Fitting a helical minibinder to a dTTP/UTP pyrophosphatase

An arginine on a strand marked the middle of this site, with valines on one side, a proline-bearing loop on the other and a serine-isoleucine loop nearby. The target was a dTTP/UTP pyrophosphatase from the Bacteroidota/Chlorobiota group, and the binder had 63 residues in two helices. Every structure and outcome here was predicted, and none was measured.

Target sequence: MLGNLDKYQIILASNSPRRKELMSGLGVDYVVRTLPDVDESYPADLAGAEIPEYISREKADAYRSIMQPGELLITADTIVWLDGKVLGKPEGREGAVEMLRSLSGKSHQVFTGVCLTTTEWQKSFTAASDVEFDVLSEEEIRYYVDKYQPMDKAGAYGVQEWIGYIGVKSISGSFYNIMGLPIQKLYGELKKL

Starting binder: QKKKKKKEKEIIKKIIKALQKIIQYLMDWESKNEDKLSEVEKKRISKTLKILIKILKILQKLV

Predicted complex (target, then binder):
Amino acid sequence: MLGNLDKYQIILASNSPRRKELMSGLGVDYVVRTLPDVDESYPADLAGAEIPEYISREKADAYRSIMQPGELLITADTIVWLDGKVLGKPEGREGAVEMLRSLSGKSHQVFTGVCLTTTEWQKSFTAASDVEFDVLSEEEIRYYVDKYQPMDKAGAYGVQEWIGYIGVKSISGSFYNIMGLPIQKLYGELKKL
Amino acid sequence: QKKKKKKEKEIIKKIIKALQKIIQYLMDWESKNEDKLSEVEKKRISKTLKILIKILKILQKLV
């Protein structure tokens, strides 16, 4: 499938194990290529899905100097959005515990921005998913944090992990977007190339 | 004078392409070996990439 992409060398600009897993599942050949210390700041007046879309483009722009014709660069950024605020990666174990307390018993959104870039053009898009958590006990939160060490994840959780089994009551939108890459929507965009 | 400048830019363009390939090769090698690299080794590769990219950007301004 996606034979129209044979003209490209596809580059995933992410070291995220989840994004690599999802990208590999499409069955296309690609390479992983990442730059150090890419700026991920964004203007304070952006909200919701605007934020990760902007960051995905900012990431892509950092690669322009090393890109060559025939390359298709894929960049992405994912945020957890609760009560009008971005929940990033927590600071340490206690930061993760506190962040999960704030998500407990509430619904939040996960927004991902994806940017497709070649030397000739650039296109971005967004995806949104809603996630409803049940009330999580202190014991459940601390068990998850200690066992799964989610400090490298926005929102202090991975939906595919134990916390998703016991704590996520409902999802609206793509499950894979919550994992960090809206692979179904990406597939649709790749088909159009 | 203009012929000399044109030849110099063509040489610089060839160096740019070679440097781009070296940078890409190093990035690809790091990605393939990420799980085998220590934090010290990752930091050294990051520093090397930053230097090479700075050189690349300087050369790109000359053409």

Round 1 applied Asp28→Lys/Glu34→Ile/Ile53→Val/Gln60→Glu to the starting binder. Asp28 had formed a salt bridge with that arginine, the target's Arg33, and Glu34 another with its Lys20. Ile53 had grazed the target, and Gln60 had hydrogen-bonded to its Ser65 backbone. The variant came out behind in the prediction and was dropped. Both bridges and the Gln60 bond were gone, and Lys28, though bonded to target Gln68, put positive charge beside Arg33, probably adding to the cost.

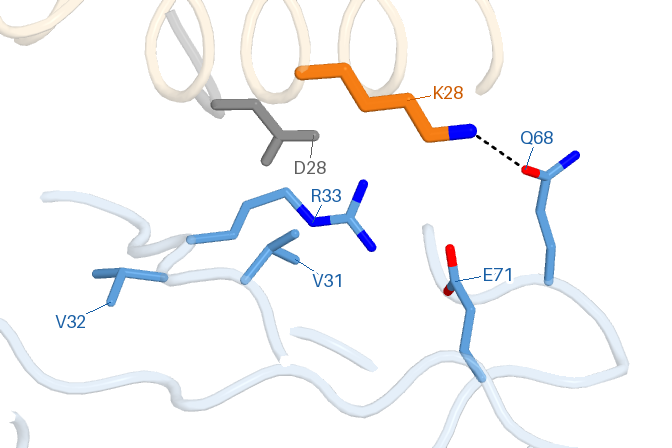
Asp28→Lys near target Arg33 and Gln68, with the old side chain gray, the new one orange and target residues blue. Dashes in these pictures mark polar contacts in a single prediction; the text goes by what most predictions agree on, which may be fewer bonds.

Round 2 made one swap, Gln24→Arg. The glutamine had lain against target Arg33 and hydrogen-bonded to Glu71 and the Ile66 backbone. By the model, this design was more likely to bind, and it became the best design so far. Arg24 kept the backbone bond, added one to Gln68 and formed a salt bridge with Glu71. Its reach and hydrogen-bond donors apparently outweighed having Arg33's like charge nearby.

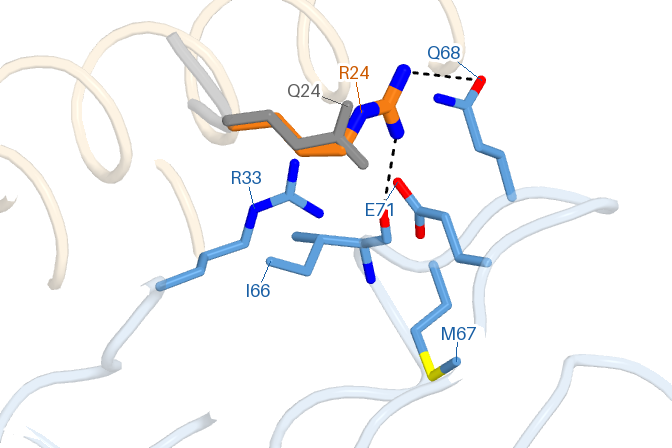
Gln24→Arg among target Arg33, Ile66, Gln68 and Glu71.

Round 3 tried Ser31→Lys/Lys50→Val/Lys57→Ser. Ser31 had bonded to the target's Val32 backbone, Lys50 had paired with its Asp37, and Lys57 had rested on its Ser65. The prediction put this far behind, and it was discarded. Lys31 reached target Asn15 but sat near the positive Lys20, Val50 could not pair with Asp37, and Ser57 made no lasting contact. Poorer charge matching was a plausible cause.

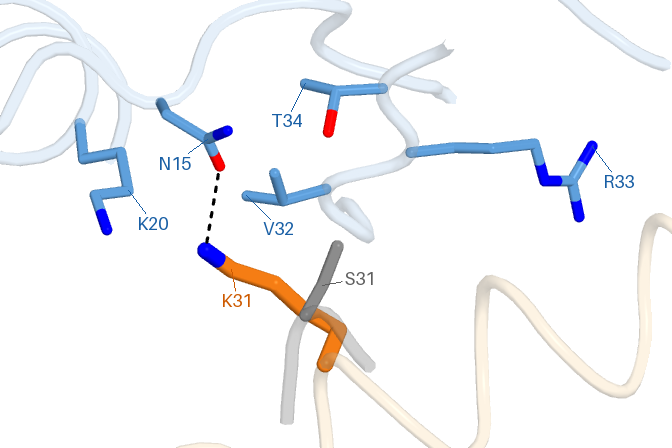
Ser31→Lys beside target Asn15, Lys20 and Val32.

In round 4 the swaps were Arg24→Pro/Glu34→Leu/Leu49→Ile. Arg24 had held the polar contacts just gained, Glu34 had paired with target Lys20, and Leu49 had touched target Pro36. The model judged the result much less likely to bind, so it was set aside. Ile49 still met Pro36, but Leu34 had no steady partner and Pro24 kept only a contact with Arg33. Proline also lacks the amide hydrogen that a helix uses, so it may have distorted this one.

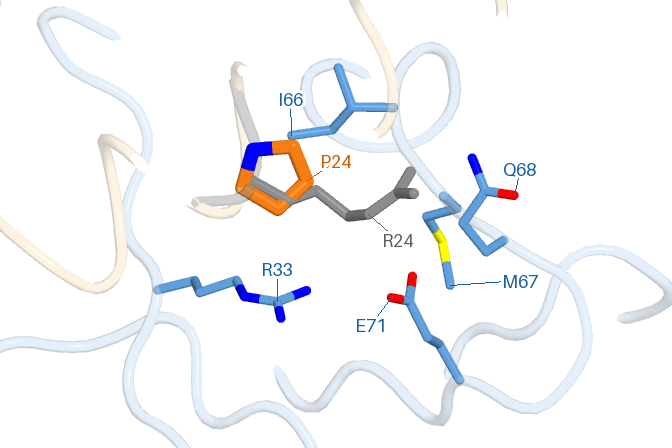
Arg24→Pro with target Arg33, Ile66, Gln68 and Glu71.

Round 5 brought Met27→Leu/Ser31→Tyr/Ser46→Glu. Met27 had spread across target residues 33 to 35, Tyr63 and Ile66; Ser31 had bonded to Val32, and Ser46 had brushed Pro36. This came out ahead in the prediction and was carried forward. Tyr31 lay on Val32 and hydrogen-bonded to target Lys20, which may have helped. Yet Leu27 touched less, Glu46 hardly engaged, and the salt bridges of binder Arg24 and Glu34 lapsed, so the contacts did not readily explain the gain.

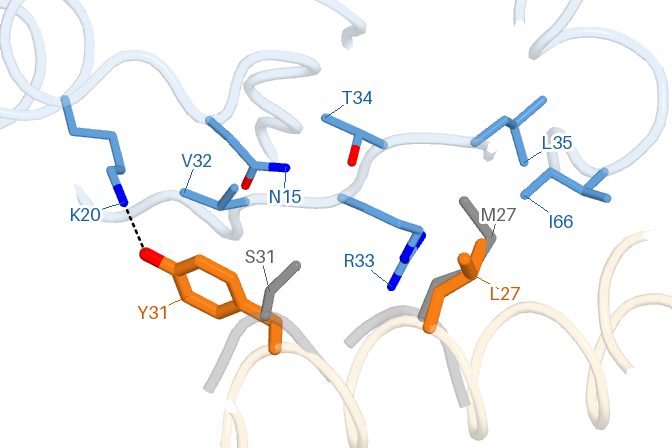
Met27→Leu/Ser31→Tyr along target Lys20, Val32, Arg33 and Leu35.

Round 6 tested Asp28→Thr/Tyr31→Gly/Lys50→Arg/Ile53→Leu. The outgoing residues had engaged, in order, the target's Arg33, its Lys20 and Val32, its Pro36 and Asp37, and its Pro36. Binding was more likely by the model, making this the best design so far. Thr28 hydrogen-bonded to Arg33 while touching Val31, Arg50 preserved the Asp37 bridge, and Leu53 covered Leu35 as well as Pro36. Gly31 made little contact. Better nonpolar packing could account for the gain, though no single swap could be credited.

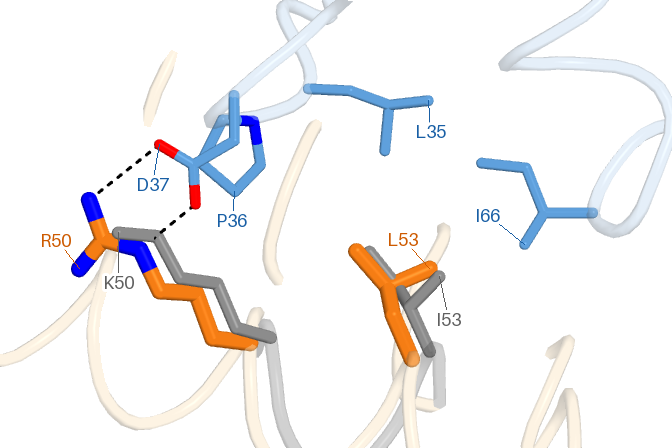
Lys50→Arg/Ile53→Leu over target Leu35, Pro36 and Asp37.

Round 7 introduced Gln20→Thr/Ile23→Tyr/Arg24→Phe. Gln20 and Arg24 had bonded to the backbone of target Ser65 and Ile66 respectively, and Ile23 had leaned on Ile66. The variant fell far behind in the prediction and was not kept. The binder shifted to another pose, with the new residues against target Leu46, Glu50 and Tyr54. Losing the polar anchors probably released it from the original site.

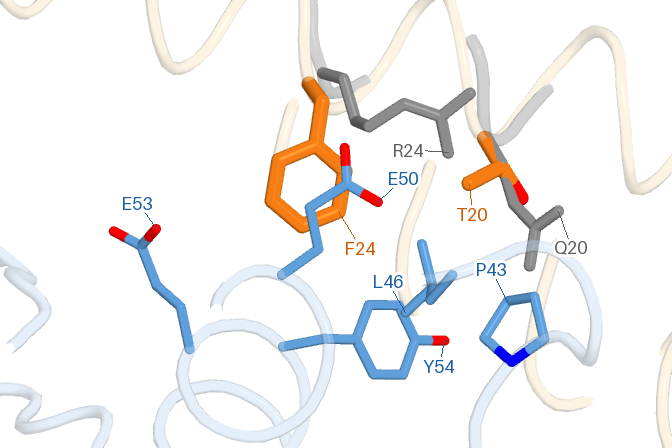
Arg24→Phe/Gln20→Thr near target Leu46, Glu50 and Tyr54, with the old binder laid onto the new pose.

Round 8 combined Leu27→Gly/Glu30→Tyr/Lys32→Gln. Leu27 had sat on target Arg33 and Leu35, Glu30 had skimmed Thr34, and Lys32 had lacked a regular partner. The design came out ahead in the prediction and replaced its parent. Gly27 made a backbone-to-backbone hydrogen bond with Thr34, Tyr30 lay against that threonine, and Gln32 touched Val31 and bonded to the Val32 backbone. Binder Glu34 also gained bonds to target Asn15 and Thr34. With glycine at both 27 and 31, the helix could presumably settle closer to the target's main chain.

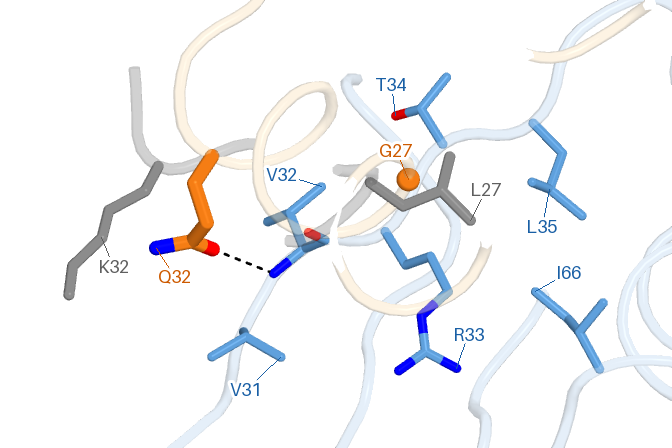
Leu27→Gly/Lys32→Gln along target Val31, Val32, Arg33 and Thr34.

Round 9 changed only Gly27→Asp, at the residue whose backbone had bonded to target Thr34. The model made binding much less likely, and the glycine stayed. Asp27 touched target residues 33 to 35 and had its own bond to the Thr34 backbone, but the link between main chains vanished, as did the contacts of binder Tyr30 and Glu34 with Thr34. The side chain seemed to wedge open a close fit, although earlier designs had accommodated methionine and leucine here.

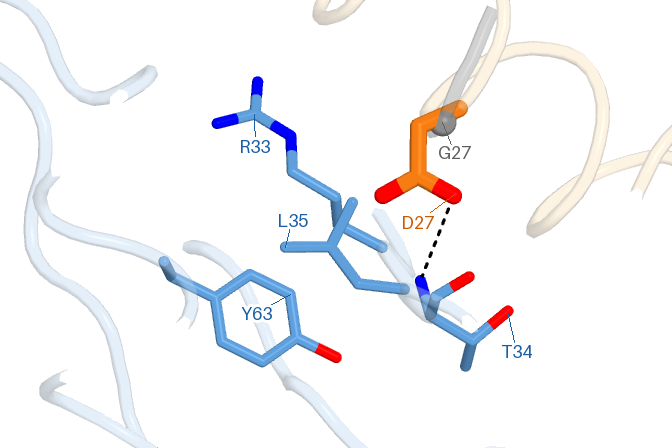
Gly27→Asp against target Arg33, Thr34 and Leu35.

Round 10 tried Gln20→Met/Gly31→Phe/Gln32→Leu. The glutamines had bonded to the target backbone at Ser65 and Val32, and Gly31 had lightly touched Asn15 and residues 32 to 34. This finished far behind in the prediction and was dropped. No reliable pose emerged to inspect. Tyrosine had fitted at 31 before, but the presumably closer helix may have left no room for a ring.

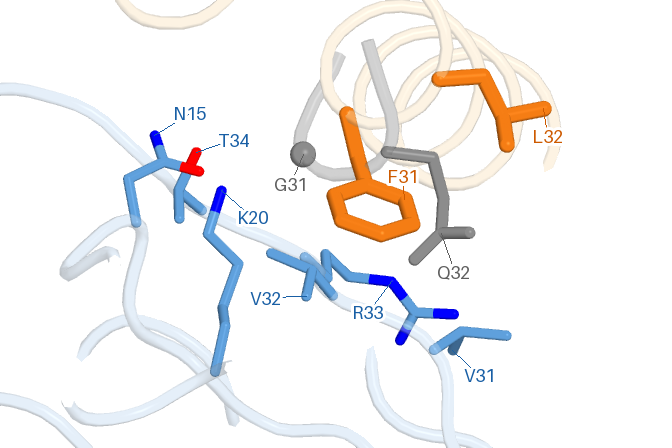
Gly31→Phe/Gln32→Leu near target Asn15, Val31, Val32 and Thr34.

Round 11 made the swaps Gly31→Met/Gln32→Met/Arg50→His/Leu53→Ile. The first two positions had faced the target's strand, while Arg50 had paired with its Asp37 and Leu53 had covered its Pro36. By the model the variant was far less likely to bind, and it too was rejected. It could not be placed with confidence; crowding at 31 and loss of the Gln32 and Arg50 polar contacts were all possible causes.

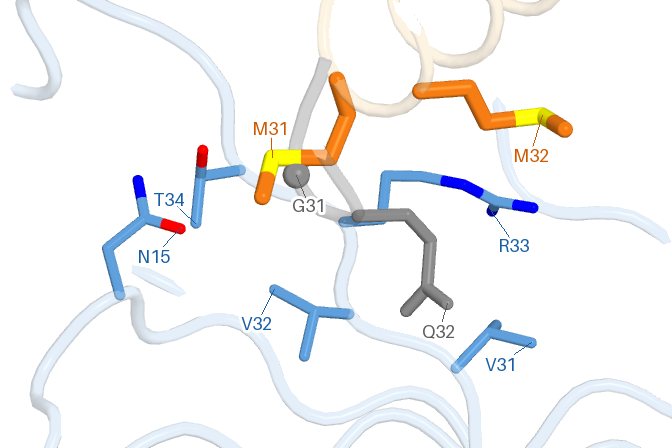
Gly31→Met/Gln32→Met beside target Val31, Val32 and Thr34.

Round 12 tested Gln20→Met/Tyr30→Arg/Gln60→Lys. Gln20 had bonded to target Ser65, Tyr30 had rested on Thr34, and Gln60 had only brushed Ser65. The prediction was about level, so the best design so far stood. Met20 lay on Ile66, Arg30 hydrogen-bonded to Thr34, and Lys60 bonded to the Ser65 backbone, while binder Glu34 lost its bonds to Asn15 and Thr34. Gains and losses seemed to cancel.

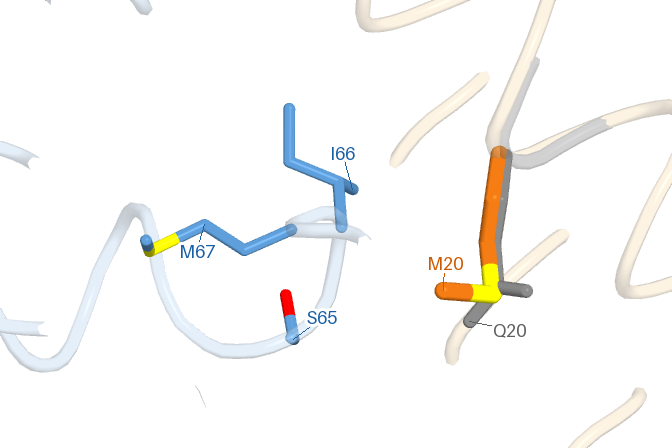
Gln20→Met by target Ser65, Ile66 and Met67.

Round 13 applied Thr28→Gln/Gly31→Ser/Arg50→Leu. Thr28 had engaged target Val31 and Arg33, Gly31 had skirted the strand, and Arg50 had bridged to Asp37. The design came out far behind in the prediction and was not retained. Gln28 still bonded to Arg33 and Ser31 gained bonds to Thr34, but the Asp37 bridge, Gly27's backbone bond and the packing of Tyr30 and Gln32 were lost. Even serine may have been too large at 31 in this arrangement.

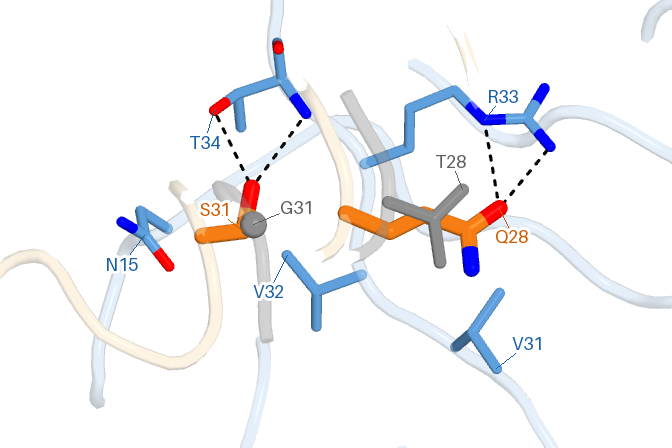
Gly31→Ser/Thr28→Gln with target Val31, Val32, Arg33 and Thr34.

Round 14 introduced Gly27→Arg/Thr28→Ala/Tyr30→Arg/Leu49→Arg. Gly27 and Tyr30 had met target Thr34, Thr28 had met Val31 and Arg33, and Leu49 had lain on Pro36. The model found binding much less likely, and the swaps were discarded. The pose was uncertain. Arg30 had been tolerated in round 12, so suspicion fell on the others, particularly bulk at 27.

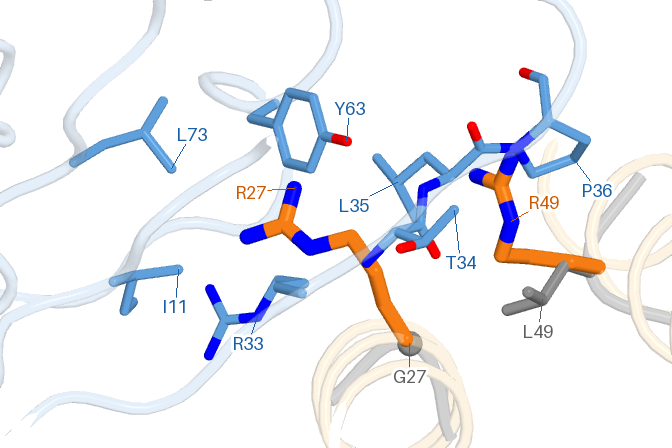
Gly27→Arg/Leu49→Arg near target Arg33, Thr34 and Pro36, with the variant laid onto the earlier design's pose.

Round 15 combined Arg24→Trp/Gly27→Met/Gly31→Ser/Glu46→Tyr. Arg24 had bonded to target Ile66 and Gln68, the glycines had faced Thr34 and its neighbors, and Glu46 had touched Pro36. This landed far behind in the prediction and was dropped. No dependable pose was found, plausibly because the arginine anchor and both glycines went together.

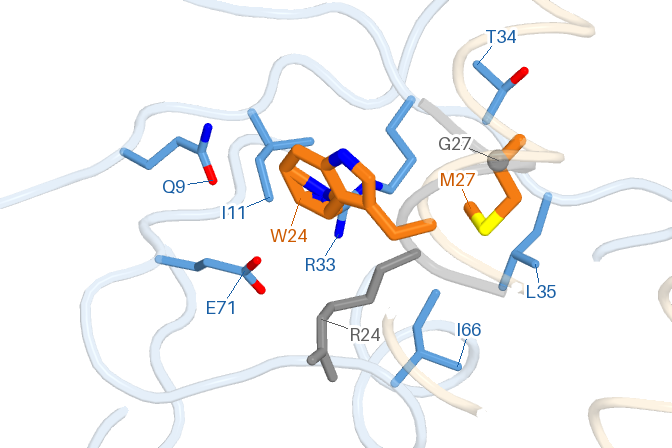
Arg24→Trp/Gly27→Met among target Arg33, Thr34, Ile66 and Glu71.

The best design overall was that of round 8, which also carried the swaps retained from rounds 2, 5 and 6. It came out far ahead of the start in the prediction, with a confidently modelled interface.

Final binder: QKKKKKKEKEIIKKIIKALQKIIRYLGTWYGQNEDKLSEVEKKRIEKTLRILLKILKILQKLV

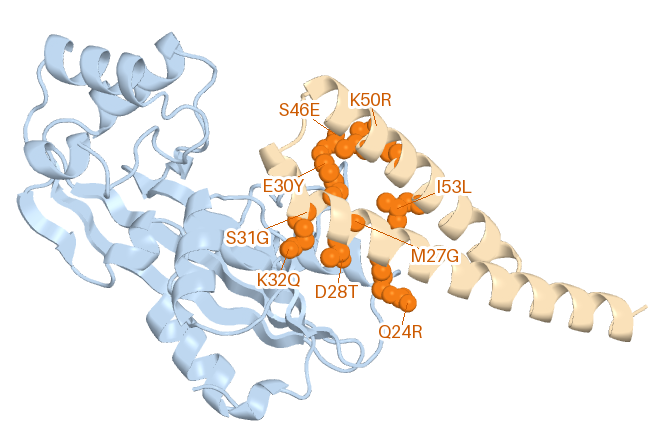
The final complex, with the target pale blue, the binder pale orange and side chains that differ from the start as orange spheres.

The predictions favored a first helix lying close against target residues 31 to 34, with glycine at binder positions 27 and 31. Around these they favored arginine at 24 for the target's Ile66 backbone and Gln68, a small polar residue at 28 for Arg33, and glutamine at 32 for the Val32 backbone. Binder Glu34 and Asp35 supplied partners for target Asn15 and Lys20. On the second helix, the favored pattern was leucines at 49 and 53 over Pro36 and a positive side chain at 50 for Asp37. Positions 20, 30 and 60 looked more forgiving. Only Arg24 and Gly27 were tested by single swaps, so the rest is less certain. The predictions argued against proline or aromatics at 24, lysine at 28 or 31, losing the charge at 50 and, once the glycine pair was in place, any added side chain at 27 or 31.